# Side-chain preferences of a minibinder against FliS

The binder covers a mostly helical surface of FliS, a flagellar secretion chaperone from Opitutaceae, where leucines and aromatic rings lie among charged and polar residues.

Target sequence: MNHAHEFARIYQAQAVLTTNPGNLVLMLYDGATRFINQAIDADSESDETVRIQRMHTYIVKAQNILIELRANLDFNAGGDYARDLDRLYDYYIRRLMQANLQKSTEPLNEVIGLLGQLRSGWAEMLLKQSANEPVCSVA

Starting design, 77 residues: MTLQEQFKALMDAIEEEGDGATELALKAVKVIAEYLREKGGDPESYFRFSEESRESVEELLEDYLEDLDEDEDEDED

A model of the two together, with the target as the first chain:
């Protein structure tokens, strides 16, 4: 019964290659959030070596998503607000590093909350943009 | 006080306070969100993804999708 998974994964891969930047950012936020949650879940591992390695793995995956977001900021078009996003992502990356060094979930929960608020604002912006613009037929 | 001055002050305060500045960080995110709403929210004004960048994103999300796939293999047969 992995037929639906394989089709969904192919469809999501195609969406990554073709979707608009607004939706792509949402997908990246969701991916980072999932990896941070997996790092939190890893804290319940009883084997210390496994726990440390799994927390590290998922924290780094979340950090890599944030690094990718930073790499794709357009400072010319977005100006100071793109730089503000960059500073915010840097804060998230540093908090994740603190969690990894301490093997502590408190900074992970903080970043999830902050990322969720950022995601909500971004999604709301996209919805308002769609509602305020006239619907144009495909040229 | 401009939105940029507000954000700068909030981020400076976060750095001064250190850990546990979640409320200040939330305010900073709301400042950015307010600007985005006022300007009309064109995501291409803030991000530019090349074909190479989209391949990198696909790779990052592939690991995410692989994790989802592993969770569901428990129900095979």
């Amino acid at each position: 019964m992995n037929h639906a998974h394989e089709f969904a994964r192919i469809y999501q891969a195609q969406a990554v290659l073709t979707t608009n930047p607004g939706n792509l950012v949402l997908m990246l936020y969701d991916g980072a959030t999932r990896f941070i949650n997996q790092a939190i879940d890893a804290d319940s591992e009883s084997d210390e070596t496994v726990r440390i390695q799994r927390m590290h793995t998922y924290i780094v995956k979340a950090q890599n998503i944030l690094i990718e977001l930073r790499a794709n900021l357009d400072f010319n078009a977005g100006g100071d607000y793109a730089r503000d996003l960059d500073r915010l992502y840097d804060y998230y990356i540093r908090r994740l590093m603190q969690a990894n060094l301490q093997k502590s979930t408190e900074p992970l929960n903080e970043v999830i909350g902050l990322l969720g608020q950022l995601r909500s604002g971004w999604a709301e912006m996209l919805l308002k943009q769609s509602a305020n613009e006239p619907v144009c037929s495909v040229a | 006080m401009t939105l940029q001055e507000q954000f700068k002050a909030l981020m400076d305060a976060i750095e001064e306070e250190g850990d546990g500045a979640t409320e200040l960080a939330l305010k900073a995110v709301k400042v950015i969100a307010e600007y985005l709403r006022e300007k009309g929210g064109d995501p291409e004004s803030y991000f530019r993804f090349s074909e190479e960048s989209r391949e990198s994103v696909e790779e990052l999300l592939e690991d995410y999708l692989e994790d989802l796939d592993e969770d569901e293999d428990e129900d095979e047969d």

Binder helices 1 and 2 lie against the target helices bearing L88 and W122. A loop then sets binder F47 and F49 against target V25 and its neighbours, and helix 3 runs past target E68 and R34. All structures and binding outcomes here are predictions, unsupported by experiment. Each variant is built on and compared with the incumbent, the best design so far.

## S45E

S45E leaves predicted binding unchanged. Both residues hydrogen-bond to target G78 backbone to backbone, which probably makes the side chain unimportant.

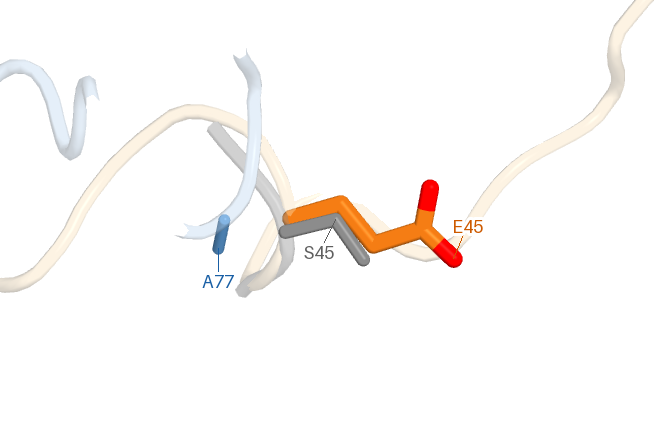
S45E near target A77, with the old side chain gray, the new one orange and target residues blue. Dashes in these pictures mark polar contacts in a single prediction; a bond that most other predictions lack is treated as absent in the text.

## D67E

D67E is predicted to bind about as well as the starting design, which remains the incumbent. The longer acid in helix 3 preserves the hydrogen bond to target Q38.

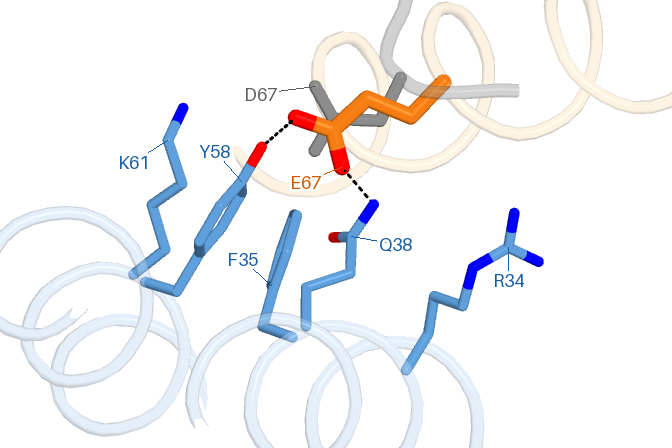
D67E with target R34, Q38 and K61.

## L36F

L36F is predicted to bind more tightly and becomes the incumbent. The helix 2 leucine touches target W122 and M125, while phenylalanine also reaches target L118 and G121. The larger ring appears to fill this hydrophobic patch better.

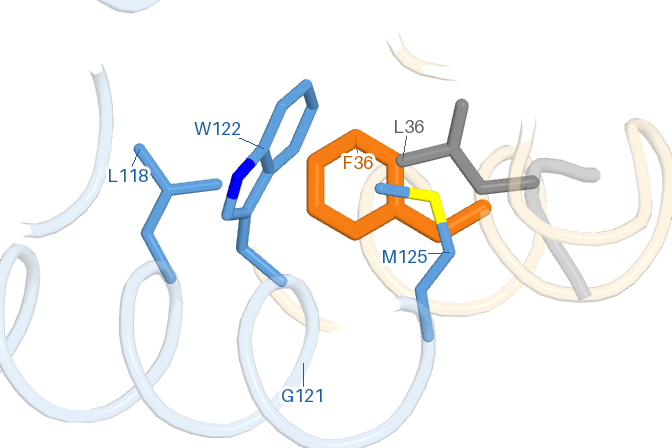
L36F with target L118, G121, W122 and M125.

## F36V + L60M

With F36V + L60M, the design is predicted to bind more weakly. Valine gives up target L118 and G121, whereas methionine retains leucine's partners, target N64, I65 and E68. Losing the ring is a plausible cause, though neither mutation is isolated.

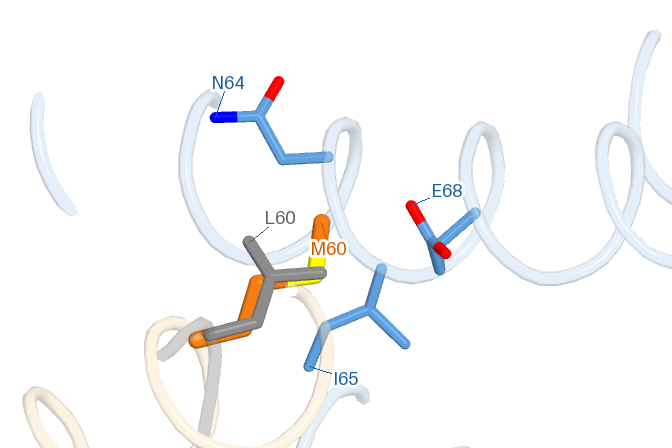
L60M with target N64, I65 and E68.

## Y35F + L60I

Y35F + L60I is also predicted to bind more weakly. Binder residue 35 still rests on target Y81 but loses the hydroxyl that bonds to target D84. Isoleucine keeps leucine's contacts, although its β-branching generally suits helices less well. Either mutation could be responsible.

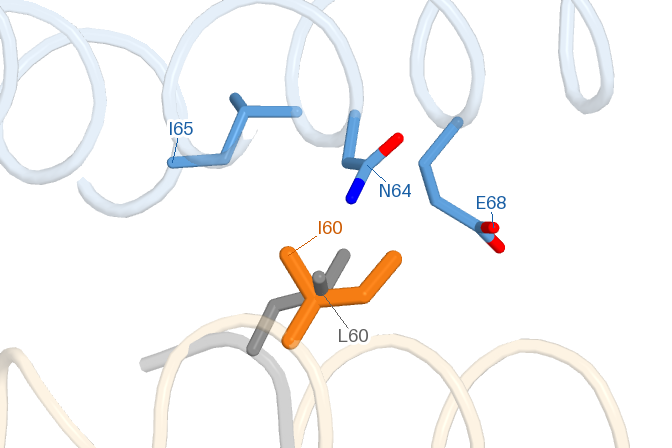
L60I with target N64, I65 and E68.

## Q4H + D67E

Q4H + D67E is predicted to bind more tightly, and both mutations carry forward. In helix 1, histidine keeps the contact with target D80 and adds packing and a hydrogen bond to target D84. Binder residue 67 switches its salt bridge from target K61 to R34. The earlier neutral result for D67E hints that histidine matters, but comes from a different background.

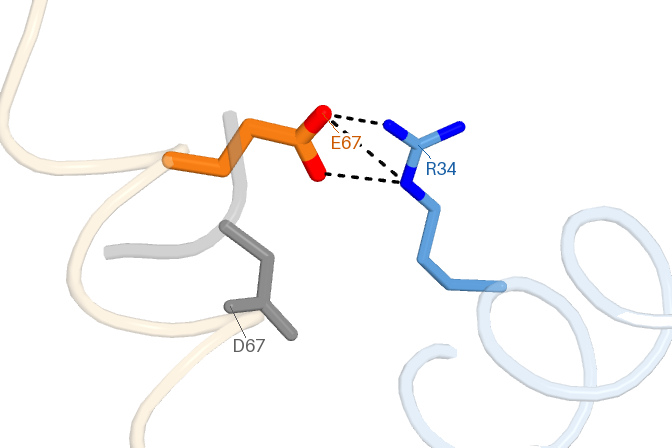
D67E with target R34, the old binder superimposed on the new pose.

## E55M + E72L

E55M + E72L makes no appreciable difference to predicted binding and is set aside. The glutamates only graze FliS, at L17 and at H5 and Q12 respectively, and neither hydrophobic replacement finds a lasting partner.

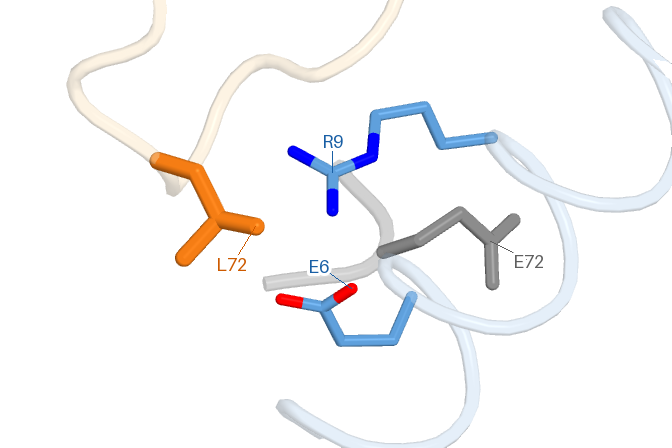
E72L with target E6 and R9, the old binder superimposed on the new pose.

## S45E + E58L

S45E + E58L, predicted to bind more tightly, takes over as the incumbent. Binder residue 45 keeps its backbone bond to target G78. Leucine touches target A13 as well as V16, a nonpolar patch likely to suit it better than glutamate. S45E was neutral alone in the starting design, which points tentatively to E58L.

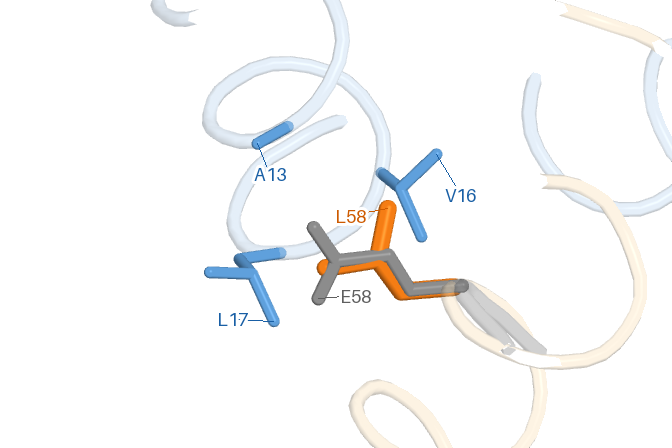
E58L with target A13, V16 and L17.

## L60K

Predicted binding holds level with L60K, so the incumbent stays. Lysine preserves the packing against target N64, I65 and E68 and adds a salt bridge to the last. The cost of desolvating the charges may offset that gain.

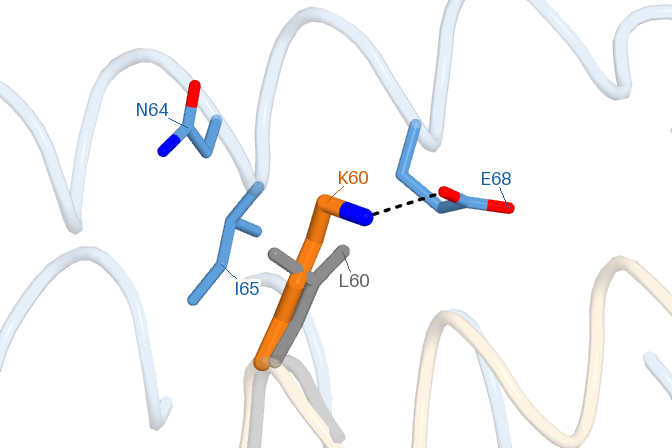
L60K with target N64, I65 and E68.

## K39E + L60K

K39E + L60K is predicted to bind much like the incumbent and is not kept. The bridge to target E68 recurs, while binder residue 39 makes no persistent contact with either charge.

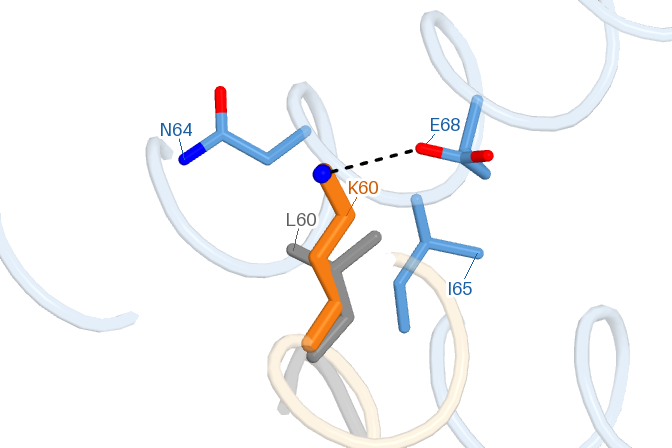
L60K beside target N64, I65 and E68.

## T22Q + I32H

T22Q + I32H is predicted to bind far more weakly. Glutamine stays against target E110 but loses threonine's hydrogen bond to it. Histidine adds target Y81 and L88 to isoleucine's partners, target D84 and L85. Despite the wider contact, a polar ring may fit poorly among these leucines.

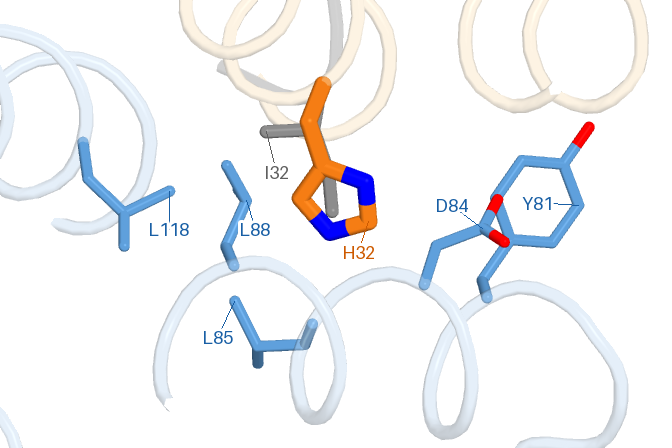
I32H with target Y81, D84, L85 and L88.

## A25N + E67Q

A design carrying A25N + E67Q is predicted to bind more weakly. Asparagine keeps alanine's packing on target Y91 and L114 and hydrogen-bonds to target Y91 and E110, but binder T22 loses its own bond to that glutamate. Glutamine retains the bond to target Q38 without the salt bridge to target R34. Crowding and lost charge may both contribute.

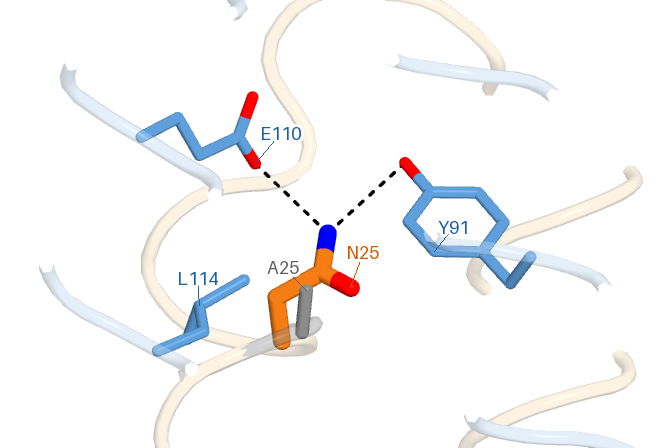
A25N with target Y91, E110 and L114.

## K30Y + L65I

K30Y + L65I is likewise predicted to bind more weakly. Tyrosine only brushes target Q117, where lysine packed, and isoleucine keeps leucine's contact with target Q12. These small changes do not clearly explain the result.

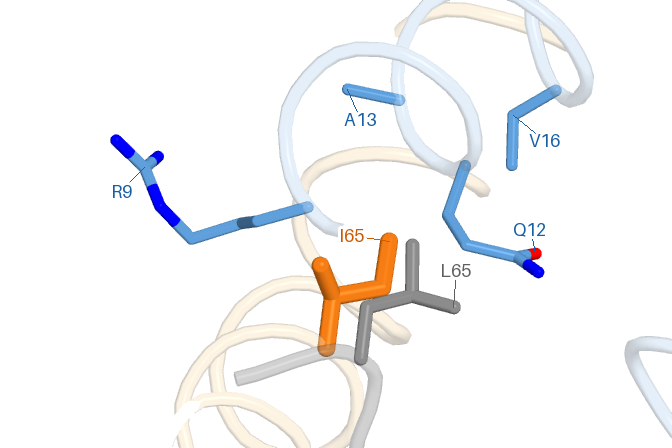
L65I with target R9, Q12, A13 and V16.

## A33V + F47Y

A33V + F47Y roughly ties with the incumbent in predicted binding and is not adopted. Valine settles against target G121, which alanine hardly reaches. Tyrosine keeps most of phenylalanine's contacts, trading packing on target Y89 for a hydrogen bond.

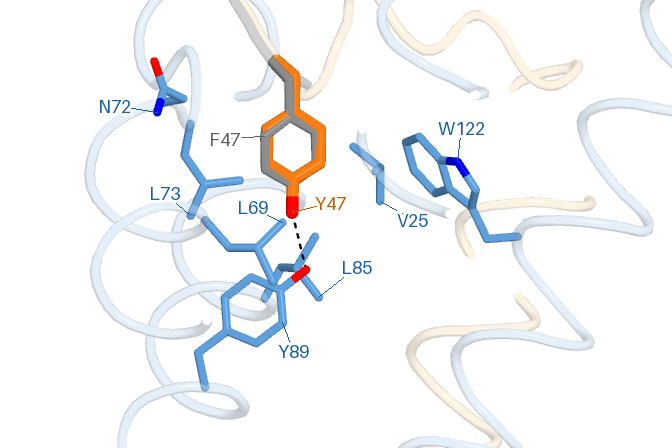
F47Y with target V25, L69, L73, Y89 and W122.

## H4L + A33R

With H4L + A33R, the binder is predicted to bind far more weakly. Leucine still touches target D80 and Y81, but the hydrogen bonds to target Y81 and D84 disappear. Arginine presses on target Q117 and G121 and bonds to the former's backbone, yet its bulk may disturb helix 2, where binder V29 and K30 lose contacts.

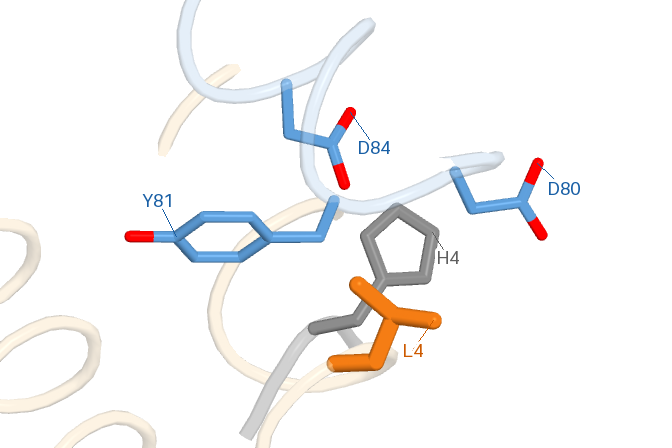
H4L with target D80, Y81 and D84.

## H4S + M11L

H4S + M11L is predicted to bind more weakly. Serine holds on to target Y81 but loses D80 and D84. Leucine keeps target R87 and exchanges Y91 for D84 and L88. Binder V29 and I32 also lose packing, suggesting that helices 1 and 2 sit less snugly.

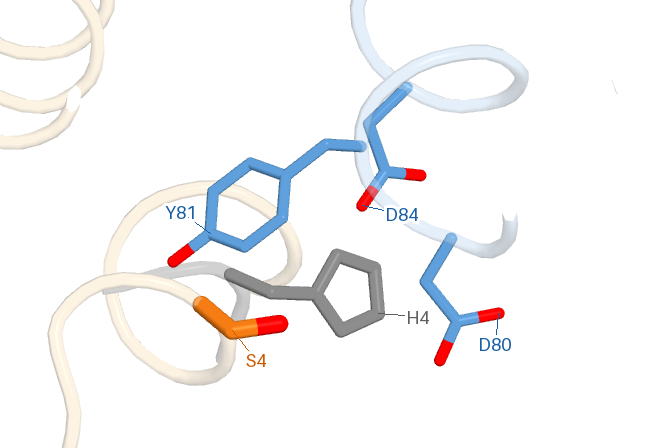
H4S with target D80, Y81 and D84.

## A25G + L65Q

A25G + L65Q is predicted to bind far more weakly. Glycine removes the methyl group that meets target Y91 and L114, and may also loosen helix 2. Glutamine replaces packing on target Q12 with a hydrogen bond and touches target R9. The two effects cannot be separated.

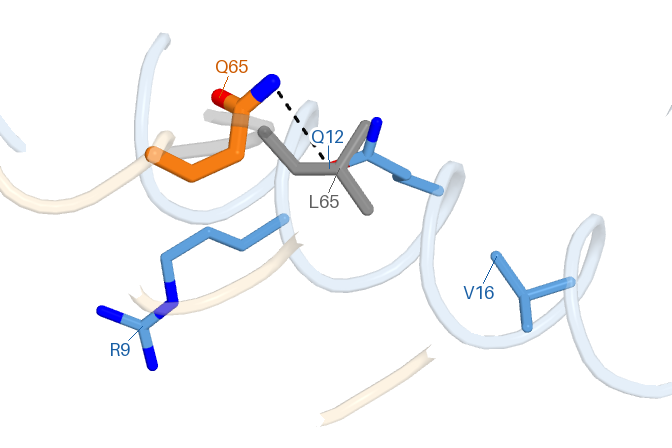
L65Q with target R9, Q12 and V16.

## Q4H + L36F + S45E + E58L + D67E

The best design combines these five mutations and is predicted to bind far more tightly than the start, with a confidently modelled interface.

Final sequence: MTLHEQFKALMDAIEEEGDGATELALKAVKVIAEYFREKGGDPEEYFRFSEESRESVLELLEDYLEELDEDEDEDED

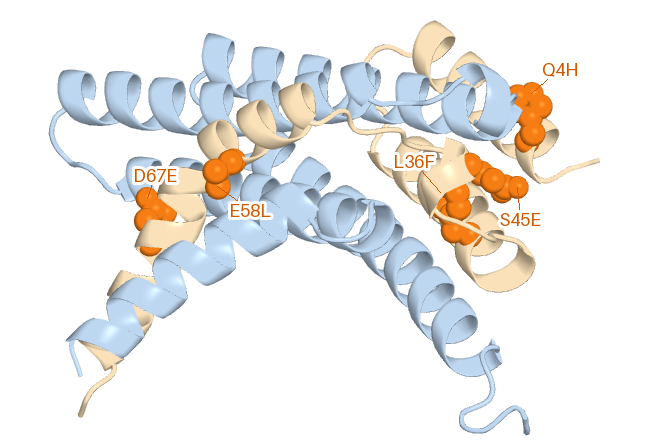
The final complex, with the target pale blue, the binder pale orange and side chains that differ from the start as orange spheres.

## What FliS wants from a binder

The predictions favor a hydrophobic core: an aromatic ring at binder position 36 against target L118, W122 and M125, and probably leucine at 58 against target A13 and V16. Binder F47 is deeply engaged, and tyrosine appears tolerated there. Binder V29, F49 and V57 also pack extensively, although they are never varied.

Around this core, the favored design has histidine at 4 for target D84, threonine at 22 for target E110, tyrosine at 35 beside target Y81, and glutamate at 67 for target R34. Alanine at 25 and isoleucine at 32 seem best left in place. These preferences rest largely on paired mutations and remain inferences.

On the same evidence, the predictions discourage shrinking residue 36, placing glycine or asparagine at 25, putting a polar ring at 32, or giving up the hydrogen bond from residue 4 to target D84. Hydrophobic residues that reach no partner bring no predicted benefit, and neither does an added salt bridge at position 60.